Tuning a minibinder against a DUF2314 domain-containing protein

The starting design is a 92-residue minibinder, with one strand and three helices, set against a DUF2314 domain-containing protein from Sphingomonadales. All structures and binding effects here are computed, not measured.

Target: MTLALAFFLVTVSASVSSAGEPVATFVERDDPELAAASAKARATLSDFLAVLDKGAPDTGGYQVKFALTPTEHIWVENVVRDGDTLTGTLGMKPLRSAHQKGDRVTVKLGEISDWGYWTRDNVAHGFHAYPVLFARLPKVEANARRRELGWPEQ

Starting design: MKLLVFLPGGDSDKAAKAIRNGVLLEMQQFENPDYDIENYDEEELEKYEKENIEKYLKAIDEFLDKVGDLDEEDITVEKVKEILKEVLKKMQ

Backbone model:
């Protein structure tokens, strides 16, 4: 087995990475906890938009998540608002489309399934799906992720 | 049907690249058994992807759907490799 194939197979495993730290996981499309998190994000979208409209320097890192394709949701970074749309750049190269990391995309407000931004104290706000995902990780790994977001450990 | 979701932090870009490269390498070896999977050049692999984008997209879609349907305990090197070969064989 080649080095690239071995690395690939370890990475796809939701419970194991090459460093013993999961980087991705499979979730059910109709997962009720993730649906509730998305509903909360949609219900509070006006809070995000108020922060975005005010802009820097107190906040930054404005991001939204949407379905780029029916099978792939992705973060759009550095979003700028124009009425009922946000335009930004893809935060990573998608797996299931021909898009590239950094491609400019425009998202309608109704397409947004999650949002997030950062305050000057390096605390993440929004990212409503992450608490659900963190609850499904081993405690040590979940807390490492919380620290990266400036969130309290649990 | 399952979705693959990346967690914050870590090397998510490296993980996604590893998945993509693994599929592309198997596609090349499936087409040419003499292809040297162990000594590939990333620039050549990116060119292959662009030239074969529709085949790659079909393969990655079916592959990830099938792997996502496995129980976590069944996600093994042998099973994942078997699934990808089966996907590529069906696409002939």
């Amino acid at each position: 087995m080649t080095l690239a194939l071995a690395f690939f197979l370890v990475t796809v495993s939701a419970s194991v990475s090459s460093a013993g730290e999961p980087v991705a996981t499979f979730v059910e499309r109709d997962d009720p906890e993730l649906a509730a998190a998305s509903a909360k994000a949609r219900a509070t979208l006006s809070d995000f938009l108020a922060v975005l409209d005010k802009g820097a320097p107190d906040t930054g890192g404005y991001q939204v998540k949407f379905a780029l394709t029916p099978t792939e949701h992705i973060w759009v970074e550095n979003v700028v608002r124009d009425g009922d749309t946000l335009t930004g750049t893809l935060g990573m190269k998608p797996l299931r489309s021909a898009h590239q990391k950094g491609d400019r995309v425009t998202v309608k407000l109704g397409e947004i399934s999650d949002w997030g931004y950062w305050t000057r104290d390096n605390v993440a706000h929004g990212f409503h799906a992450y608490p659900v995902l963190f609850a499904r990780l081993p405690k040590v790994e979940a807390n490492a992720r919380r620290r990266e977001l400036g969130w309290p450990e649990q | 049907m399952k979705l693959l979701v990346f967690l914050p932090g870590g090397d998510s870009d490296k993980a996604a690249k590893a998945i993509r490269n693994g599929v592309l390498l198997e596609m090349q070896q499936f087409e040419n058994p003499d292809y040297d999977i162990e000594n590939y050049d990333e620039e050549e692999l990116e060119k292959y992807e662009k030239e074969n984008i529709e085949k790659y997209l079909k393969a990655i879609d079916e592959f990830l759907d099938k792997v996502g349907d496995l129980d976590e305990e069944d996600i093994t090197v042998e099973k994942v490799k078997e699934i990808l070969k089966e996907v590529l064989k069906k696409m002939q």

The binder's N-terminal stretch pairs with a target strand: binder M1, L3, V5 and L7 make backbone hydrogen bonds to target R29, V27, T25 and V23, respectively. Helices 1 and 2 meet the target loop spanning M92 to K101, with salt bridges from binder D13, E49, D61 and D65. Each mutant is built on and compared with the best design so far, called the reference.

1. Y56K is likely a large setback. In the reference, this helix 2 tyrosine hydrogen bonds to the backbone of target L95, whereas the mutant cannot be placed reliably on the target. Lysine can also donate hydrogen bonds, so the trouble may lie in replacing an aromatic ring with a flexible, charged chain.

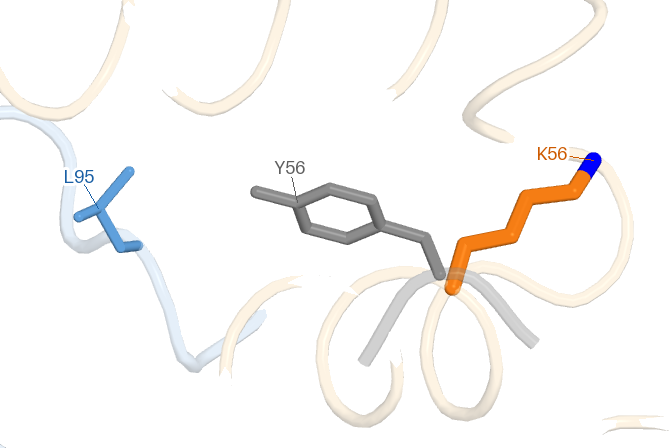
Y56K overlaid on the reference pose near target L95, with the old side chain gray, the new one orange and the target blue. Throughout, dashed lines are the polar contacts of just the one model drawn; the discussion ignores those that don't recur across predictions.

2. A16L, L57K and L64Y in the binder are expected to lower affinity sharply. Binder A16 only grazes target M92 and L95, while the two leucines cover target L95 to S97. No dependable pose emerges for the mutant. Crowding, or a positive charge beside target R96, could be responsible, but the three effects cannot be separated.

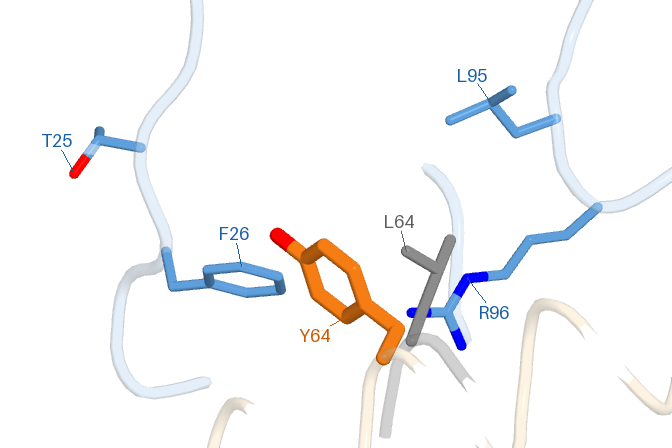
L64Y overlaid on the reference pose, with target T25, F26, L95 and R96.

3. For V5Q, E49Q and D61Y, the predicted binding call is much weaker than the reference. Binder V5 rests against the hydrophobic target residues V27 and L133, and binder E49 and D61 pair with target K93 and R96. The mutant's placement is uncertain, plausibly because it removes two complementary charges while making a greasy contact polar.

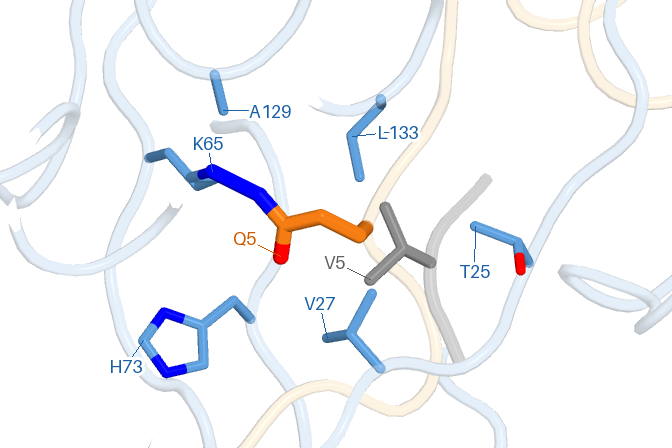
V5Q among target T25, V27, K65, H73, A129 and L133.

4. L4Y is predicted to be strongly unfavorable for binding. The leucine sits in the middle of the binder strand, against target A24, T25 and F26. A larger ring might disturb the strand pairing, though there is no trustworthy mutant pose to check that against.

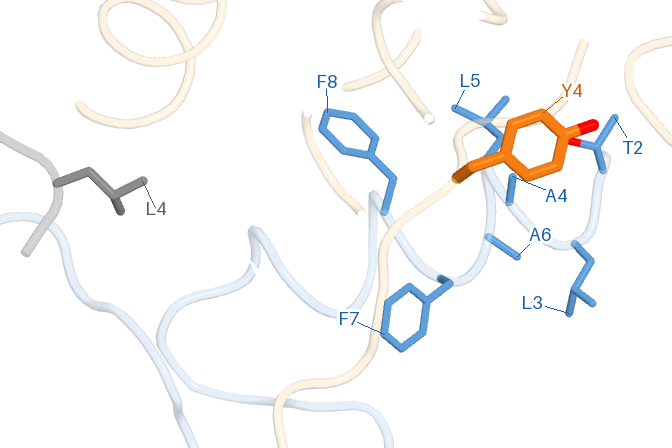
L4Y superimposed on the reference pose, with target residues T2 through F8.

5. With V5L, I53M and D61E, the binder is expected to bind far less tightly. The original side chains meet target V27 and L133, target A98, and target R96, respectively. Each mutation keeps the chemical class but adds reach, and the complex no longer models convincingly. That suggests a tight shape requirement at one or more of these sites.

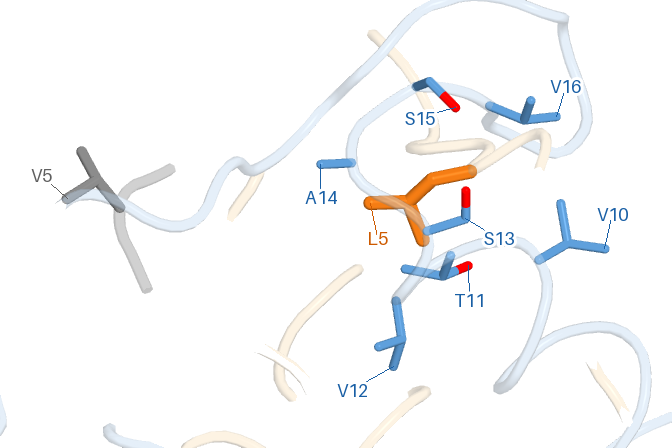
V5L overlaid on the reference pose, with target residues V10 through V16.

6. The mutant under evaluation is G10D, L57Y and V77F, and it is predicted to bind about as tightly as the reference. Binder Y57 keeps leucine's contacts with target R96 and S97 and adds a hydrogen bond to the R96 backbone. Binder F77 reaches target M1 and L5 as well as L9, while position 10 has no stable contact either way. Losses elsewhere, including the salt bridge from binder D13 to target K101, may offset these gains. The starting design remains the reference.

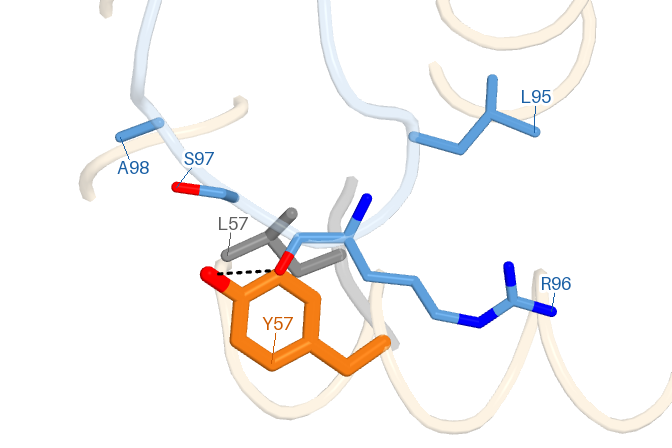
L57Y beside target L95, R96, S97 and A98.

7. K14L is likely a major setback. This helix 1 lysine only brushes target F7, yet the mutant has no reliable binding pose. The contacts do not explain an effect this large.

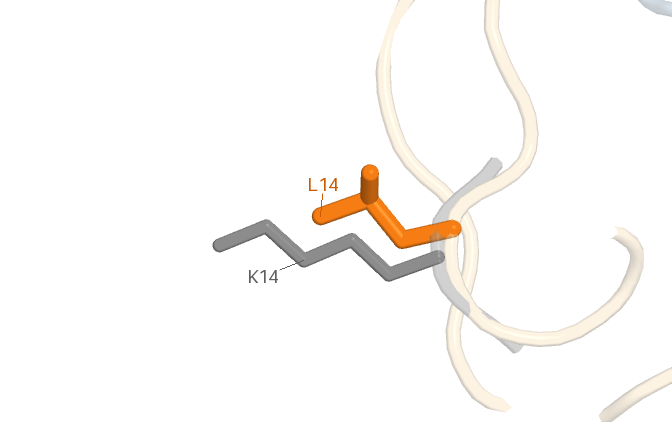
K14L overlaid on the reference pose, with no target residue near enough to draw.

8. I75N in the binder is expected to raise affinity for the target. The loop isoleucine has no consistent target contact, and asparagine makes only glancing contact with target V12 and S13, too little to account for the gain. This mutant becomes the reference.

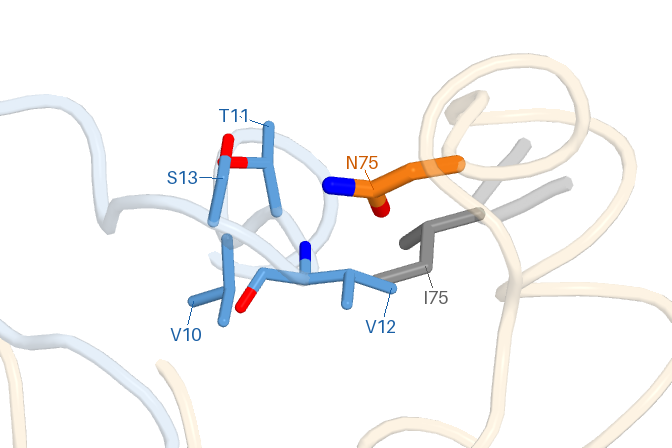
I75N near target V10, T11, V12 and S13.

9. For K14R, the computed call is weakened binding relative to the new reference. Neither side chain holds a contact with the target, and the charge is unchanged. Elsewhere, binder D65 loses its salt bridge to target R96 while binder D13 gains a hydrogen bond to the backbone of target K93, so the cost may be indirect.

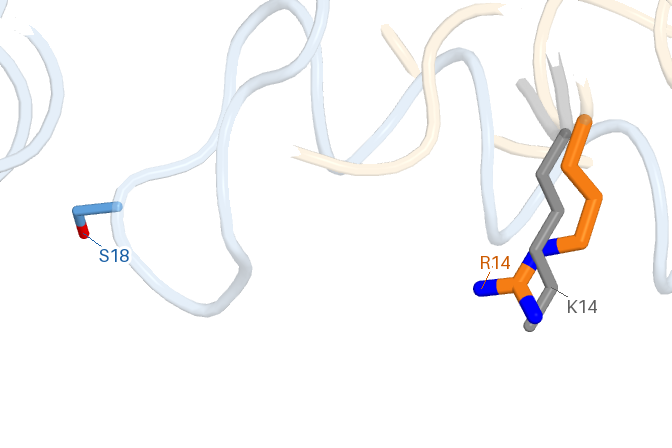
K14R with target S18.

10. A16W is modelled as highly unfavorable for binding. Alanine rests against target L95, whereas tryptophan also contacts target M92 and K93 and hydrogen bonds to the K93 backbone. Binder R20 gains a hydrogen bond to the backbone of target P94 too. These added contacts do not explain the loss, although fitting so large a ring between helix 1 and the target loop may introduce strain.

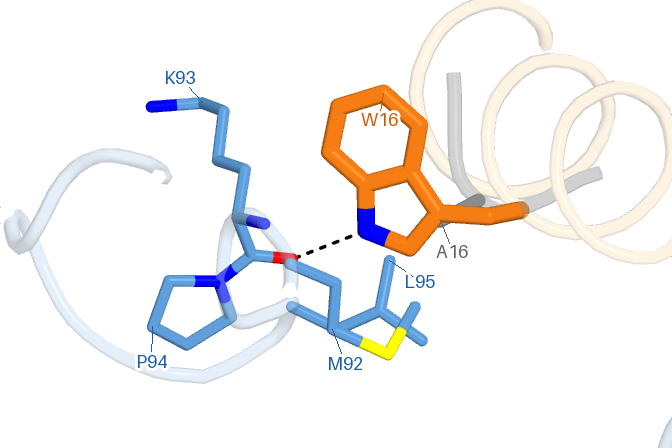
A16W against target M92, K93, P94 and L95.

11. With E49W, L57W and L64Q, the binder is expected to bind much less tightly. These helix 2 mutations remove the acid that pairs with target K93, add bulk beside target R96 and S97, and put a polar amide where leucine meets target F26 and R96. Any of them could contribute, and the mutant's pose is too uncertain to say more.

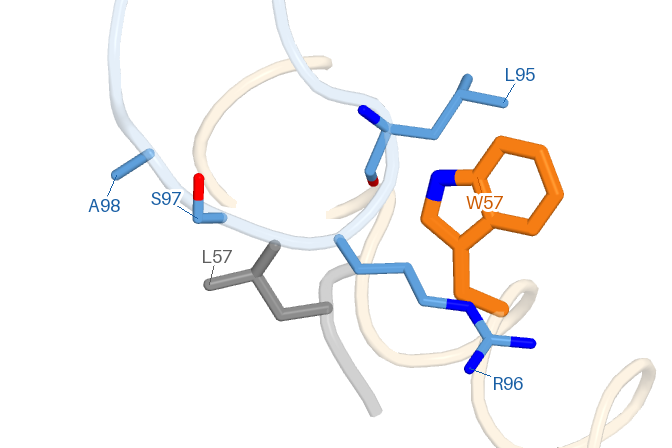
L57W superimposed on the reference pose, with target L95 through A98.

12. Next comes L3I, D61N and N75I, and the result is a predicted tighter binder than the reference. Binder I3 keeps the backbone pairing with target V27 and the contact with T71, but no longer leans on R29. Its beta-branched shape generally suits a strand. Binder N61 trades the salt bridge with target R96 for packing and hydrogen bonds to both its side chain and backbone. The restored binder I75 now lies against target F26, where asparagine only skimmed target V12 and S13.

Binder Y56 loses its hydrogen bond to target L95, so that bond appears dispensable here. No single mutation can take the credit, and all three carry forward into the new reference.

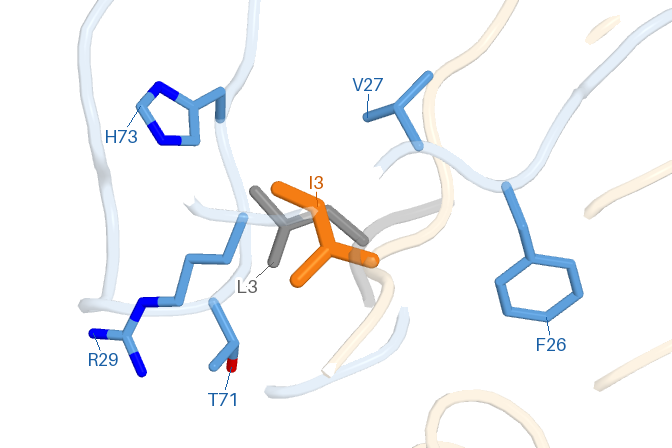
L3I with target F26, V27, R29, T71 and H73.

13. The combination of L7D, A18F and V77Y is likely a severe setback. Binder L7 pairs with the backbone of target V23 and nestles among target V23, L133 and L137. Aspartate instead forms a salt bridge with target K65 in a shifted pose. Binder residue 18 moves from target F7 to R145, and residue 77 swaps a faint contact with target L9 for one with E28. A charge in a hydrophobic patch is a reasonable suspect, though it is not tested alone.

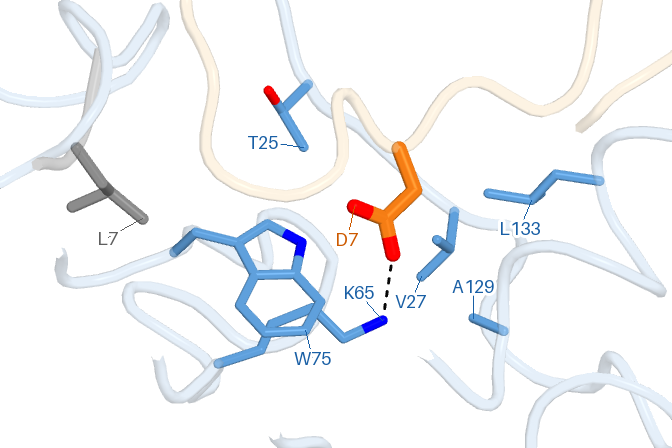
L7D with the old binder overlaid on the new pose, near target T25, V27, K65 and L133.

14. E49M in the binder is expected to lower affinity greatly. Methionine still touches target K93 but cannot replace the salt bridge. Binder R20 also ceases to make a close like-charge contact with that lysine, which does not rescue the mutant. Since this is a single mutation, it suggests that the negative charge at position 49 matters.

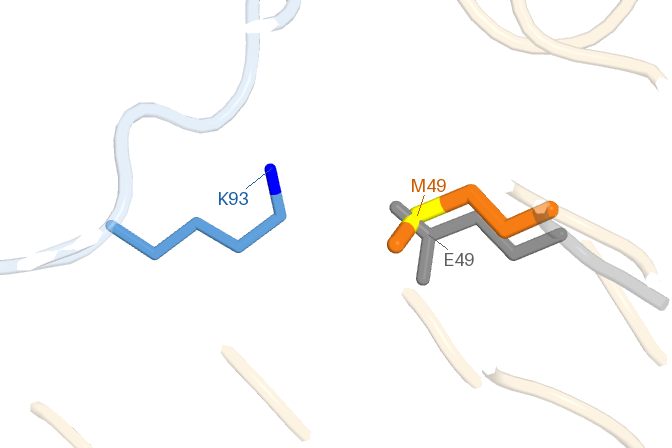
E49M beside target K93.

15. For K2Y, A16I and I53F, the prediction is greatly weakened binding relative to the reference. Binder Y2 still lies along target F26 to E28 but lacks the salt bridge to E28. Binder I16 presses on target M92 and L95, which alanine only grazed, and binder F53 reaches target S97 as well as A98. The pose shifts, and binder L4 and V5 lose their packing against target T25. Added bulk, the lost charge pair or both may be unseating the strand.

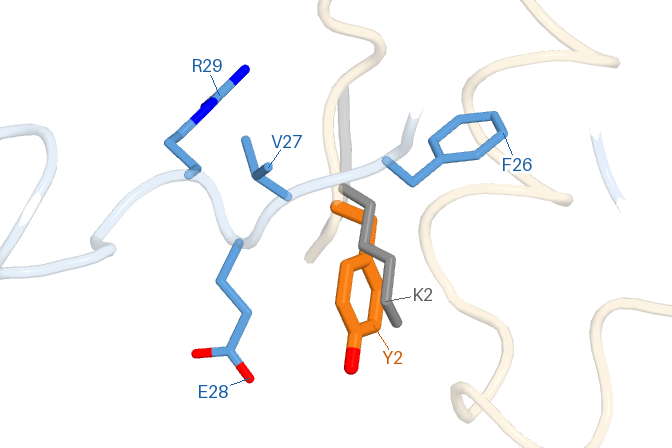
K2Y alongside target F26, V27, E28 and R29.

The best design overall is mutant 12, which has a confidently modelled interface and is predicted to bind far better than the start. Because position 75 returns to isoleucine, its only net mutations are L3I and D61N.

Final design: MKILVFLPGGDSDKAAKAIRNGVLLEMQQFENPDYDIENYDEEELEKYEKENIEKYLKAINEFLDKVGDLDEEDITVEKVKEILKEVLKKMQ

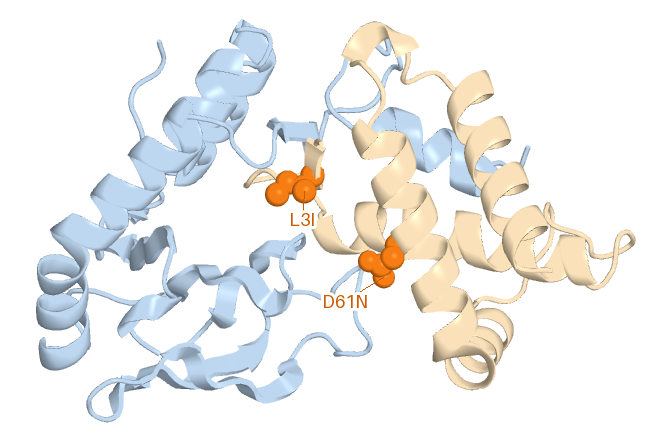
The final complex, with the target pale blue, the binder pale orange and the changed side chains, I3 and N61, as orange spheres.

For this target, the predictions favor a binder strand whose backbone pairs along target V23 to R29. Its hydrophobic side chains are I3, L4, V5 and F6, followed by L7 and P8, which reach the region around target L133 and F134. Binder K2 supplies a positive partner for target E28. Along the target loop, the favored design offers an acid at 49 for target K93, asparagine at 61 and an acid at 65 for target R96, and an acid at 13 for target K101. Binder I53, L57 and L64 add nonpolar packing.

The predictions also favor keeping binder A16 small and retaining Y56 and K14, although direct contacts do not account for those last two. They argue against bulkier residues at 4 and 16 and against removing the charge at 49. On the weaker evidence of combined mutations, they also disfavor a longer side chain at 5 or an acid at 7. Extra contacts alone are a poor guide, since several mutants gain them and still fall far behind in predicted binding.